Minibinder interface with a serine hydrolase domain-containing protein

A proline in a loop just past a short helix marks this site on the target, a serine hydrolase domain-containing protein. A 64-residue minibinder lays its strands across both helix and loop. All structures and binding effects here are predictions from computer-built interfaces, not measurements.

Target sequence: MSIFSHDRGVLLLARGDELLVDRVAGVADEVTGAPCTSATRFQIASISKQMAAVAVLLLAERGTLRLTDPVVRWLPDPPPAWSGITLHHLLTHTSGLGHWEEHPAVDLVAPAEPDELLAAFAAVPPLFRPGAAWHYSSPGYVLLARTVERVTGRPYAEFLAEEVFAPLGMTDSFAGSGAGRPDVAVGHEGGRPVPSWDLATVSMGAGDVWCTGADLLTWLDVPRRGRLLGPSSVAAMIAPHAPTGRPGEAYGYGFFVGPLAGRRAVHHSGDNGGYKAFAAWLPEEDQRLVLLSNQAEVNPMAVTSVLDRATA

Starting binder: MKILSVKIWDEFGNIYQVKVENEEGVHQFFIYYKDGEVEILNPDEEEYYEKVKELFLEYKKEQE

Computed backbone of the complex, before any changes:
Amino acid sequence: MSIFSHDRGVLLLARGDELLVDRVAGVADEVTGAPCTSATRFQIASISKQMAAVAVLLLAERGTLRLTDPVVRWLPDPPPAWSGITLHHLLTHTSGLGHWEEHPAVDLVAPAEPDELLAAFAAVPPLFRPGAAWHYSSPGYVLLARTVERVTGRPYAEFLAEEVFAPLGMTDSFAGSGAGRPDVAVGHEGGRPVPSWDLATVSMGAGDVWCTGADLLTWLDVPRRGRLLGPSSVAAMIAPHAPTGRPGEAYGYGFFVGPLAGRRAVHHSGDNGGYKAFAAWLPEEDQRLVLLSNQAEVNPMAVTSVLDRATA
Amino acid sequence: MKILSVKIWDEFGNIYQVKVENEEGVHQFFIYYKDGEVEILNPDEEEYYEKVKELFLEYKKEQE
């Protein structure tokens, strides 16, 4: 009962262009009592990595970078230990860079200067040689976003707004701080607001995007319909470049690729302080699933049971 | 160098998983193929790309 009646955010399920489930419920801000609506924007957390991957692929199509470029080409004062790490390694989580648990000195809530953040990431030696294994790394995606800024000379959030969101018609989506923005959901834990992670610096590229449910559903048309990118770039984005260690599961560029409820899928979950998100496209039945919540207790993977009932 | 296997990765039909073998071992590539155009999707082991494309195109000819 409870997993099929998602009552704390947004749940969308589409088959083709038809919405089968369109639920909006709960409270956007527990202090003010403001309800969630179809216009409410949520942090999508690690689903944001998909936008970073598309930004890099757009630049690769334009010839202003190559996925084989060493990341150190685009960084000031890079550590020697990173000399073999390519943009492809960062995109696929095969760089050997750690995740947040390997960087306990990084405060996810506080803004950080780029050089200080780079030094914090570099303070922990890579866990393995580039390409040798798989280890999920939000720091790796922060470096991708910095690469986009270095290549283009533009702020990353501005690049996404102009080159990604606007062409897709995702008019309610943005990257960066939600402060002062209309219709943003406040993140909660135990029914109490919690501080947002810093989306302008520490989480840039890794967890910094806000969407409505409708915009995130539209986003899934990038792999589904080949939006924004040429066909080989779309194929590269969802190719199973590296196994994750779970049976049948691999990682592309910003996407988990593999079975979801027994079906082929490209998908990603998101978990920032006070926010949970999930997005999936299942190509065999052309189904798209979107879950957004501003409540830390929601288990986004439990919603996949909706897929079993929709196939009937 | 020789092909060990070719598998269609997805049902929308344009991505192949290709394994090859040479004196250094077994290597895996993901290949986009449509209407005679071939593109290797993983940017690893670039020194093998031209030979792998050649072998894959020969494989596709034999399927016709």

Each step edits the reference, meaning the best design so far. Residues numbered up to 64 below are the binder's, and higher numbers are the target's.

Step 1. From what the model says, W9Y+D10F likely enhances binding over the starting design. In strand 1, Y9 keeps the tryptophan's contact with target P240 and its backbone hydrogen bond to R264, and also reaches V257. D10 only grazes R264, whereas F10 rests against I238, as binder I15 now does too. An aromatic ring plausibly suits this nonpolar patch better than a carboxylate, though neither edit is tested alone. This becomes the reference.

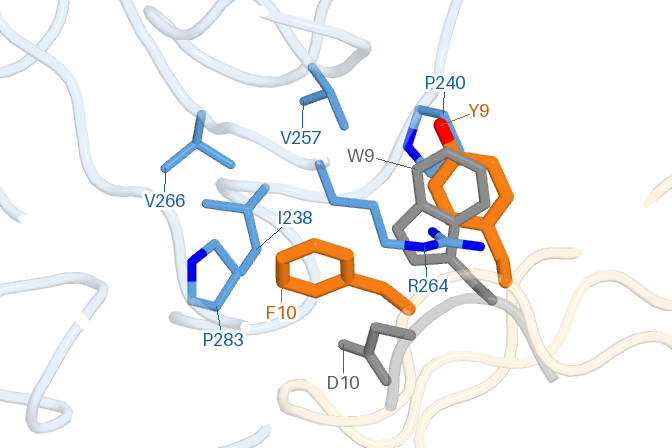
W9Y+D10F, with old side chains in gray, new ones in orange, and target residues including I238, P240, V257 and R264 in blue. These views use one predicted model apiece and draw its polar contacts as dashes; a bond that most other predictions lack is treated as absent in the text.

Step 2. Carrying I3L+K7E+F30N, the binder is predicted to bind better than the reference. Positions 3 and 7 in strand 1 make no lasting target contact before or after. In strand 3, F30 simply leans on target P240, while N30 meets A239 as well and hydrogen-bonds to the P240 backbone. Pairing an amide with that backbone carbonyl is the likeliest source of the gain. All three edits carry forward.

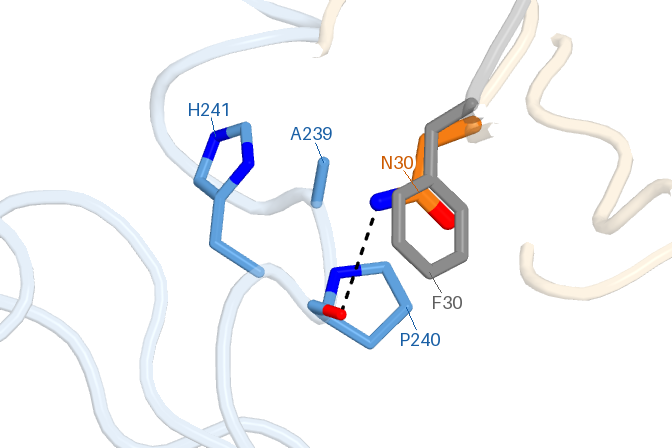
F30N beside target A239, P240 and H241.

Step 3. The G13I+V38L+E47K variant's affinity is estimated to be close to that of the reference. Loop residue G13 only brushes target A235, whereas I13 reaches I238 and W281, and binder F10 picks up V257. Positions 38 and 47 stay off the interface. The added nonpolar contact brings no evident net benefit, and the edits are dropped.

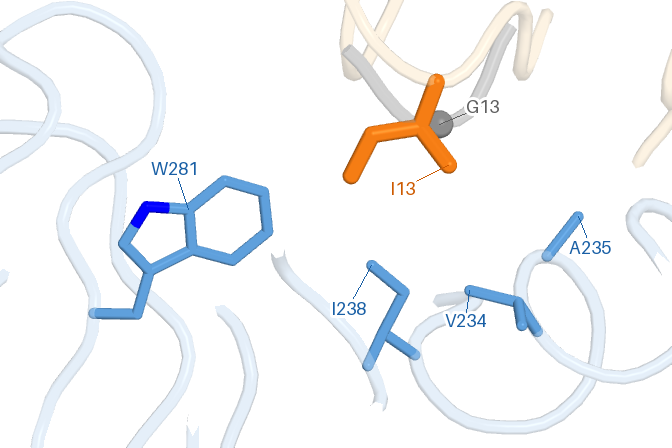
G13I with target V234, A235, I238 and W281.

Step 4. With F12Q+Q17M, the binder is expected to bind just as before. Loop residue F12 touches target P283 and E284, and Q12 retains only P283. Position 17 in strand 2 skims P240 either way, while binder Q28 gains a hydrogen bond to the P240 backbone. Small losses and gains may cancel. The reference stands.

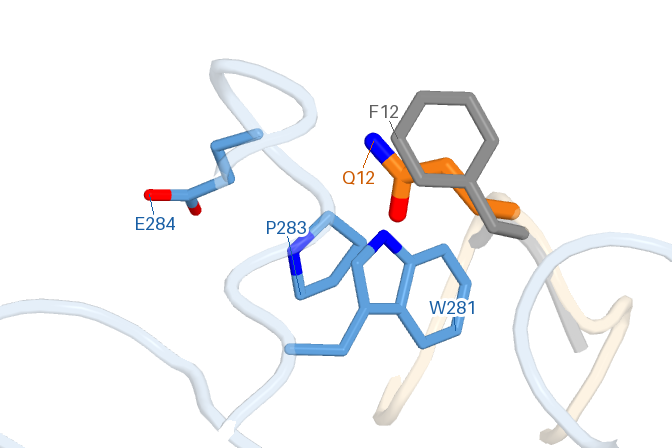
F12Q near target W281, P283 and E284.

Step 5. According to the model, Y32F+K51Q likely has no effect on binding. In strand 3, Y32 lies against P231 and A235 of the target helix, and F32 keeps both while adding S232. Position 51, in the binder's helix, is out of contact. The tyrosine hydroxyl appears dispensable, but neither edit is kept.

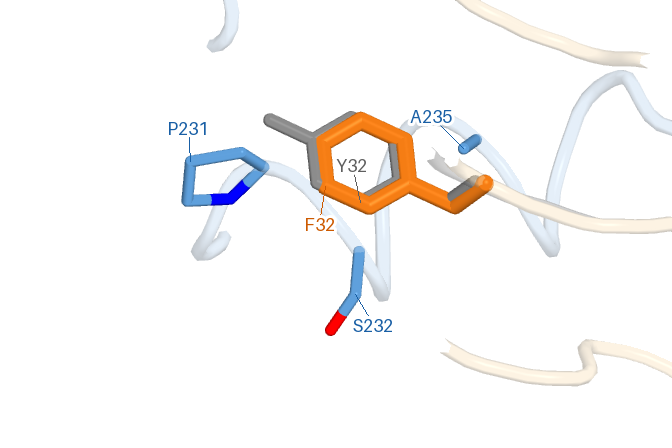
Y32F against target P231, S232 and A235.

Step 6. Carrying Y32F+V38L+K51Q, the binder is computed to bind like the reference, which stays in place. F32 again adds target S232 to the tyrosine's contacts. The only difference from step 5 is V38L in strand 4, which does not engage the target and looks neutral.

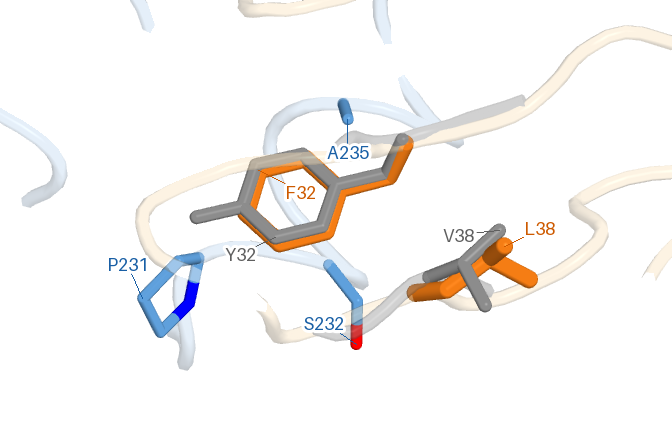
Y32F+V38L, shown with target P231, S232 and A235.

Step 7. The I8D+Y32K+L41N variant's affinity is estimated to be far lower than that of the reference. Beforehand, Y32 covers target P231 and A235, loop residue L41 covers A235 and A236, and I8 hardly reaches R264. The variant cannot be placed reliably, so its contacts are unknown. Charged and polar groups probably make poor covers for this alanine-rich helix face, and aspartate may also unsettle strand 1. The edits are discarded.

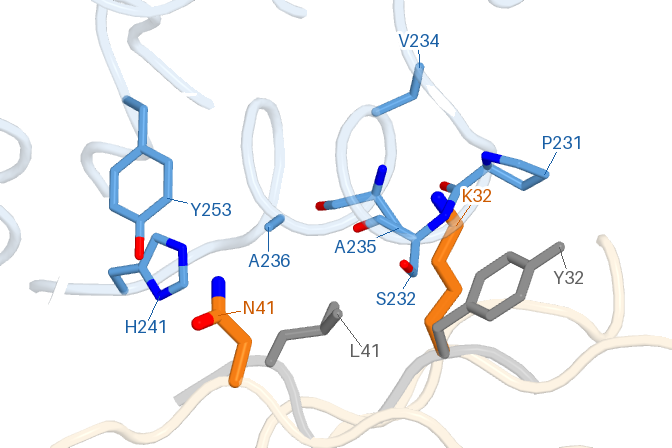
Y32K+L41N laid onto the reference pose, near target P231, S232, A235 and A236.

Step 8. With E7Q+I15M+N30K, the binder may well bind far less avidly, the model suggests. In the reference, I15 in strand 2 nestles among target A235, I238 and A239, N30 bonds to the P240 backbone, and E7 has no steady partner. No trustworthy arrangement emerges for the variant. Longer, flexible side chains may fit poorly at 15 and 30, but the blame cannot be divided. Nothing carries forward.

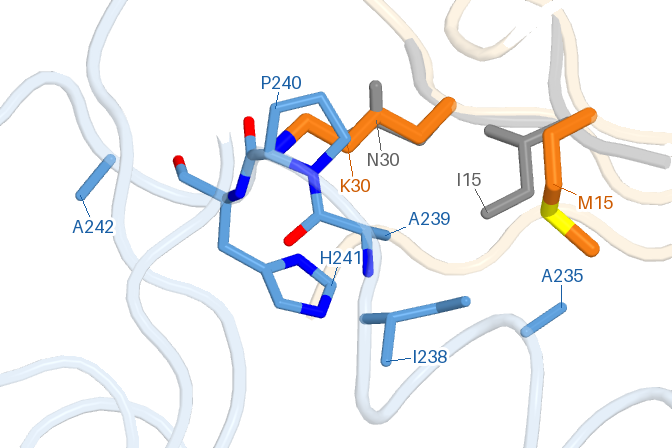
I15M+N30K overlaid on the reference pose, with target A235, I238, A239 and P240.

Step 9. From what the model says, I8Y+Y9L+E46H likely diminishes binding greatly. The reference's Y9 spans target P240 and V257, while I8 only skirts R264, and helix residue E46 skirts R66 and T68. The variant's placement is too uncertain to give new contacts. Losing the ring at 9 is a reasonable suspect, since that position is the most engaged of the three. The reference is unchanged.

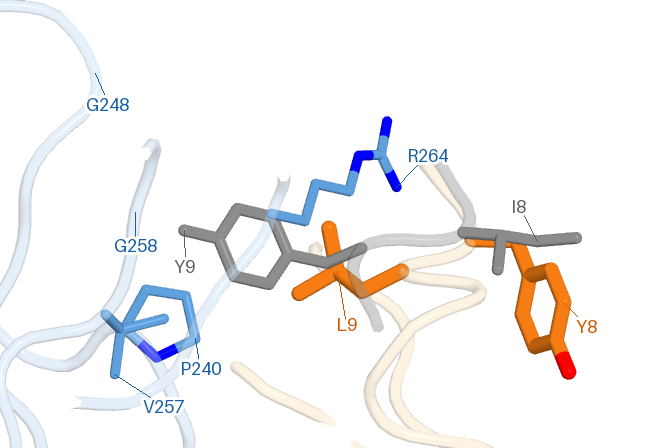
I8Y+Y9L near target P240, V257 and R264.

Step 10. Carrying Y9Q+F10Y+G13L, the binder is predicted to bind worse than the reference. Q9 keeps target P240 and the backbone bond to R264 but loses V257. F10 contacts I238, V266 and P283, whereas Y10 contacts V257 and P283. L13 reaches I238 and W281, beyond glycine's range. Elsewhere, binder I15 loses A239 and P43 gains T68. More polar groups at 9 and 10 may match this greasy patch less well, and the edits are dropped.

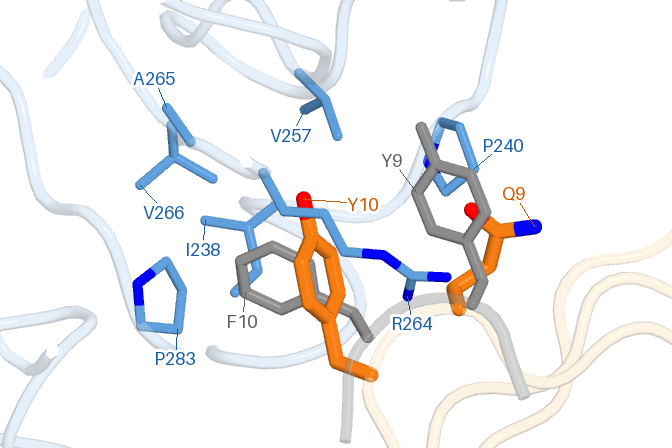
Y9Q+F10Y among target I238, P240, V257, R264, V266 and P283.

Step 11. The Y9N+I15M+L41M variant's affinity is estimated to be far below the reference's. The edits replace the ring over target P240 and V257, along with both branched side chains flanking A235, and the model finds no dependable binding mode. Y9N fits the pattern of losses without a ring at 9, but I15M also appears in step 8, so the cause stays open. None is retained.

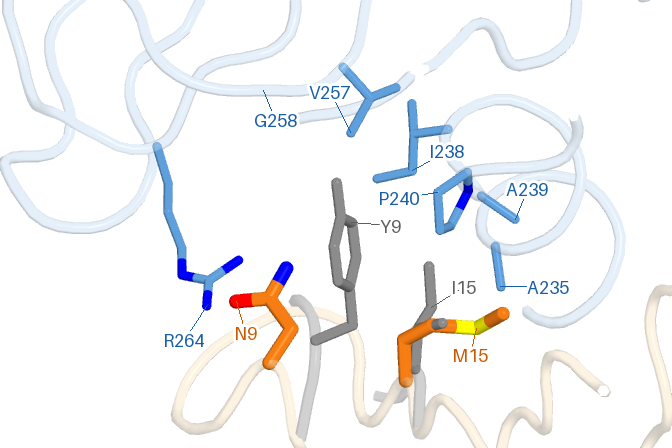
Y9N+I15M superposed on the reference pose, with target A235, I238, P240 and V257.

Step 12. With G13I+Q17V+Y32F, the binder is predicted to bind far more avidly. I13 fills out glycine's marginal contact by settling on target V234 and A235, a different placement from step 3. V17 sits against P240, which glutamine only skims, and F32 adds S232. Binder E7 now forms a salt bridge with R264, Y9 leans on that arginine, and F12 gains I238, although I15 loses A239. G13I and Y32F give no gain in their earlier combinations, so Q17V or the edits' joint fit may be responsible. This becomes the reference.

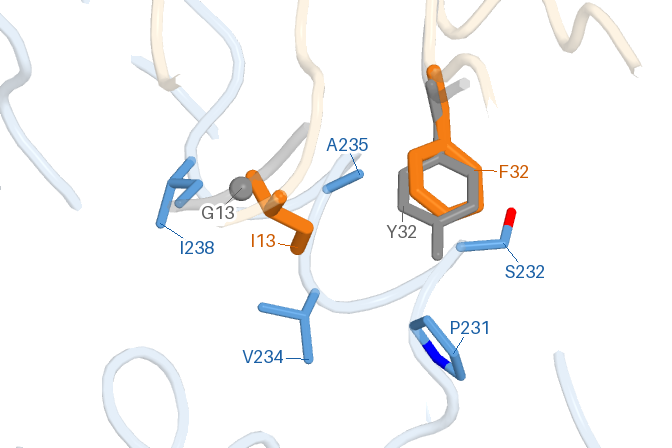
G13I+Y32F along target P231, S232, V234, A235 and I238.

Step 13. The model indicates that E11K+I15V+V52A likely diminishes binding. The shorter V15 keeps target A235 but lets go of I238. Binder N30 switches its hydrogen bond from the P240 backbone to H241, and P43 gains T68. Loop position 11 and helix position 52 have no stable contact in either form, so the loss could stem from these shifts or be indirect. The reference holds.

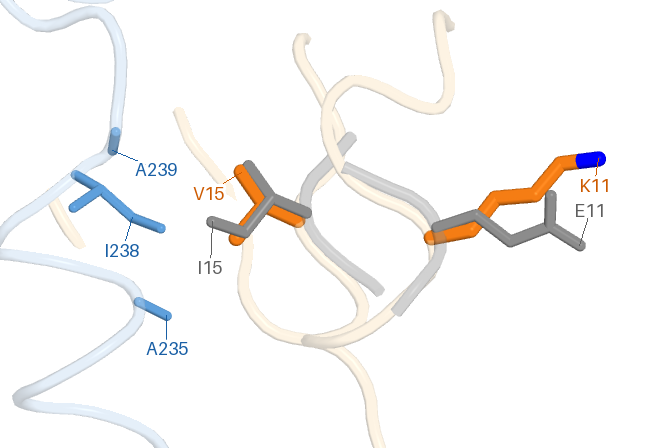
E11K+I15V, shown with target A235, I238 and A239.

Step 14. Carrying I15V+L57R, the binder is expected to bind like the reference. V15 again gives up target I238, but N30 now bonds to H241 without releasing the P240 backbone. Helix position 57 remains clear of the target. Valine seems tolerable at 15, which points toward E11K or V52A in step 13. Neither I15V nor L57R is adopted.

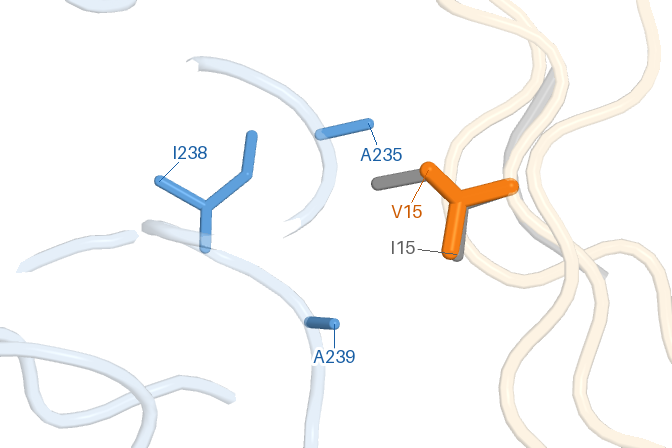
I15V beside target A235, I238 and A239.

Step 15. The I8V+E11K+K51Q variant's affinity is estimated to be lower than that of the reference. Position 8 still just grazes target R264, and 11 and 51 stay unengaged, so contacts do not explain the drop. E11K is shared with step 13, hinting at an effect of charge or loop shape. The edits are set aside.

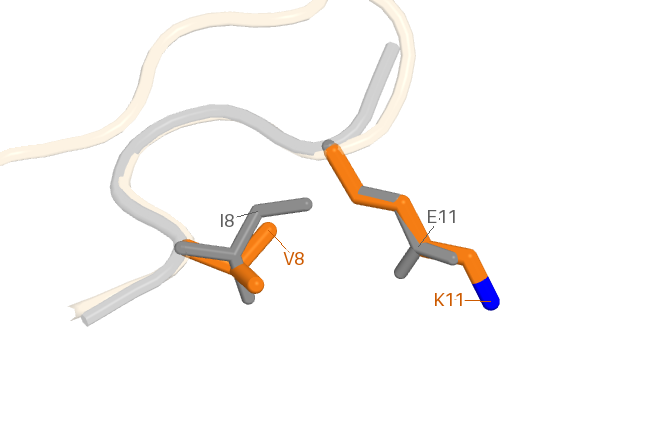
I8V+E11K, with no target residue near enough to draw.

Step 16. With N30A+F32Y, the modelled binder may well bind far less avidly. A30 loses the contact and hydrogen bond with target P240 and scarcely reaches A239, while Y32 loses S232. Binder F12 also leaves I238 and I13 leaves A235, though F10 gains V257. Tyrosine and phenylalanine at 32 fare alike in steps 5 and 6, so N30A is the likelier cause, although the background now differs. The reference is retained.

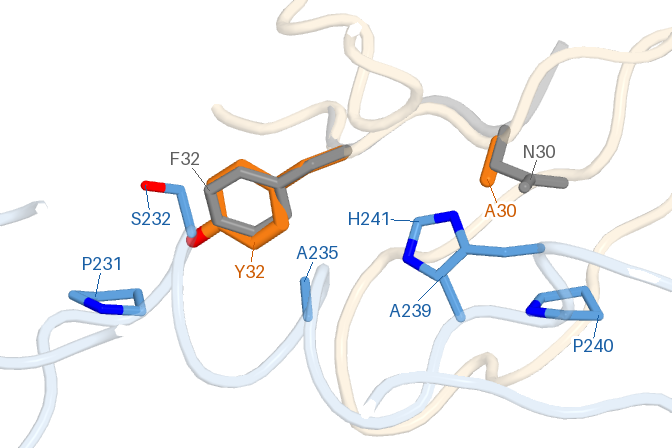
N30A+F32Y with target P231, S232, A235, A239 and P240.

The best design overall comes from step 12 and is predicted to bind far better than the start, with a confidently modelled interface. It carries I3L+K7E+W9Y+D10F+G13I+Q17V+F30N+Y32F.

Final binder: MKLLSVEIYFEFINIYVVKVENEEGVHQFNIFYKDGEVEILNPDEEEYYEKVKELFLEYKKEQE

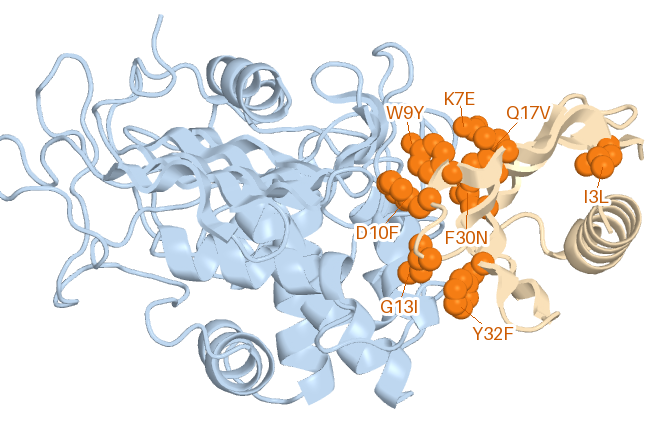
The final complex, with the target in pale blue, the binder in pale orange, and side chains that differ from the start as orange spheres.

The predictions favor a largely nonpolar binder face with a few well-placed polar groups. Around target P240, they favor an aromatic Y9, a compact V17, and amides at N30 and Q28 that bond to the proline's backbone. Along the target helix from P231 to I238, they favor branched aliphatic residues at 13, 15 and 41 and a ring at 32, with E39 bonding to S232. Binder F10 and F12 cover the patch formed by I238, V266, W281 and P283, though glutamine appears tolerated at 12. Target R264 takes a salt bridge from E7 and a backbone hydrogen bond from Y9.

Because the edits come in groups, what to avoid is inferred. The predictions disfavor combinations that remove the ring at 9, replace N30 with alanine or lysine, put methionine at 15, bring lysine to 32 and asparagine to 41, or reverse the charge at 11.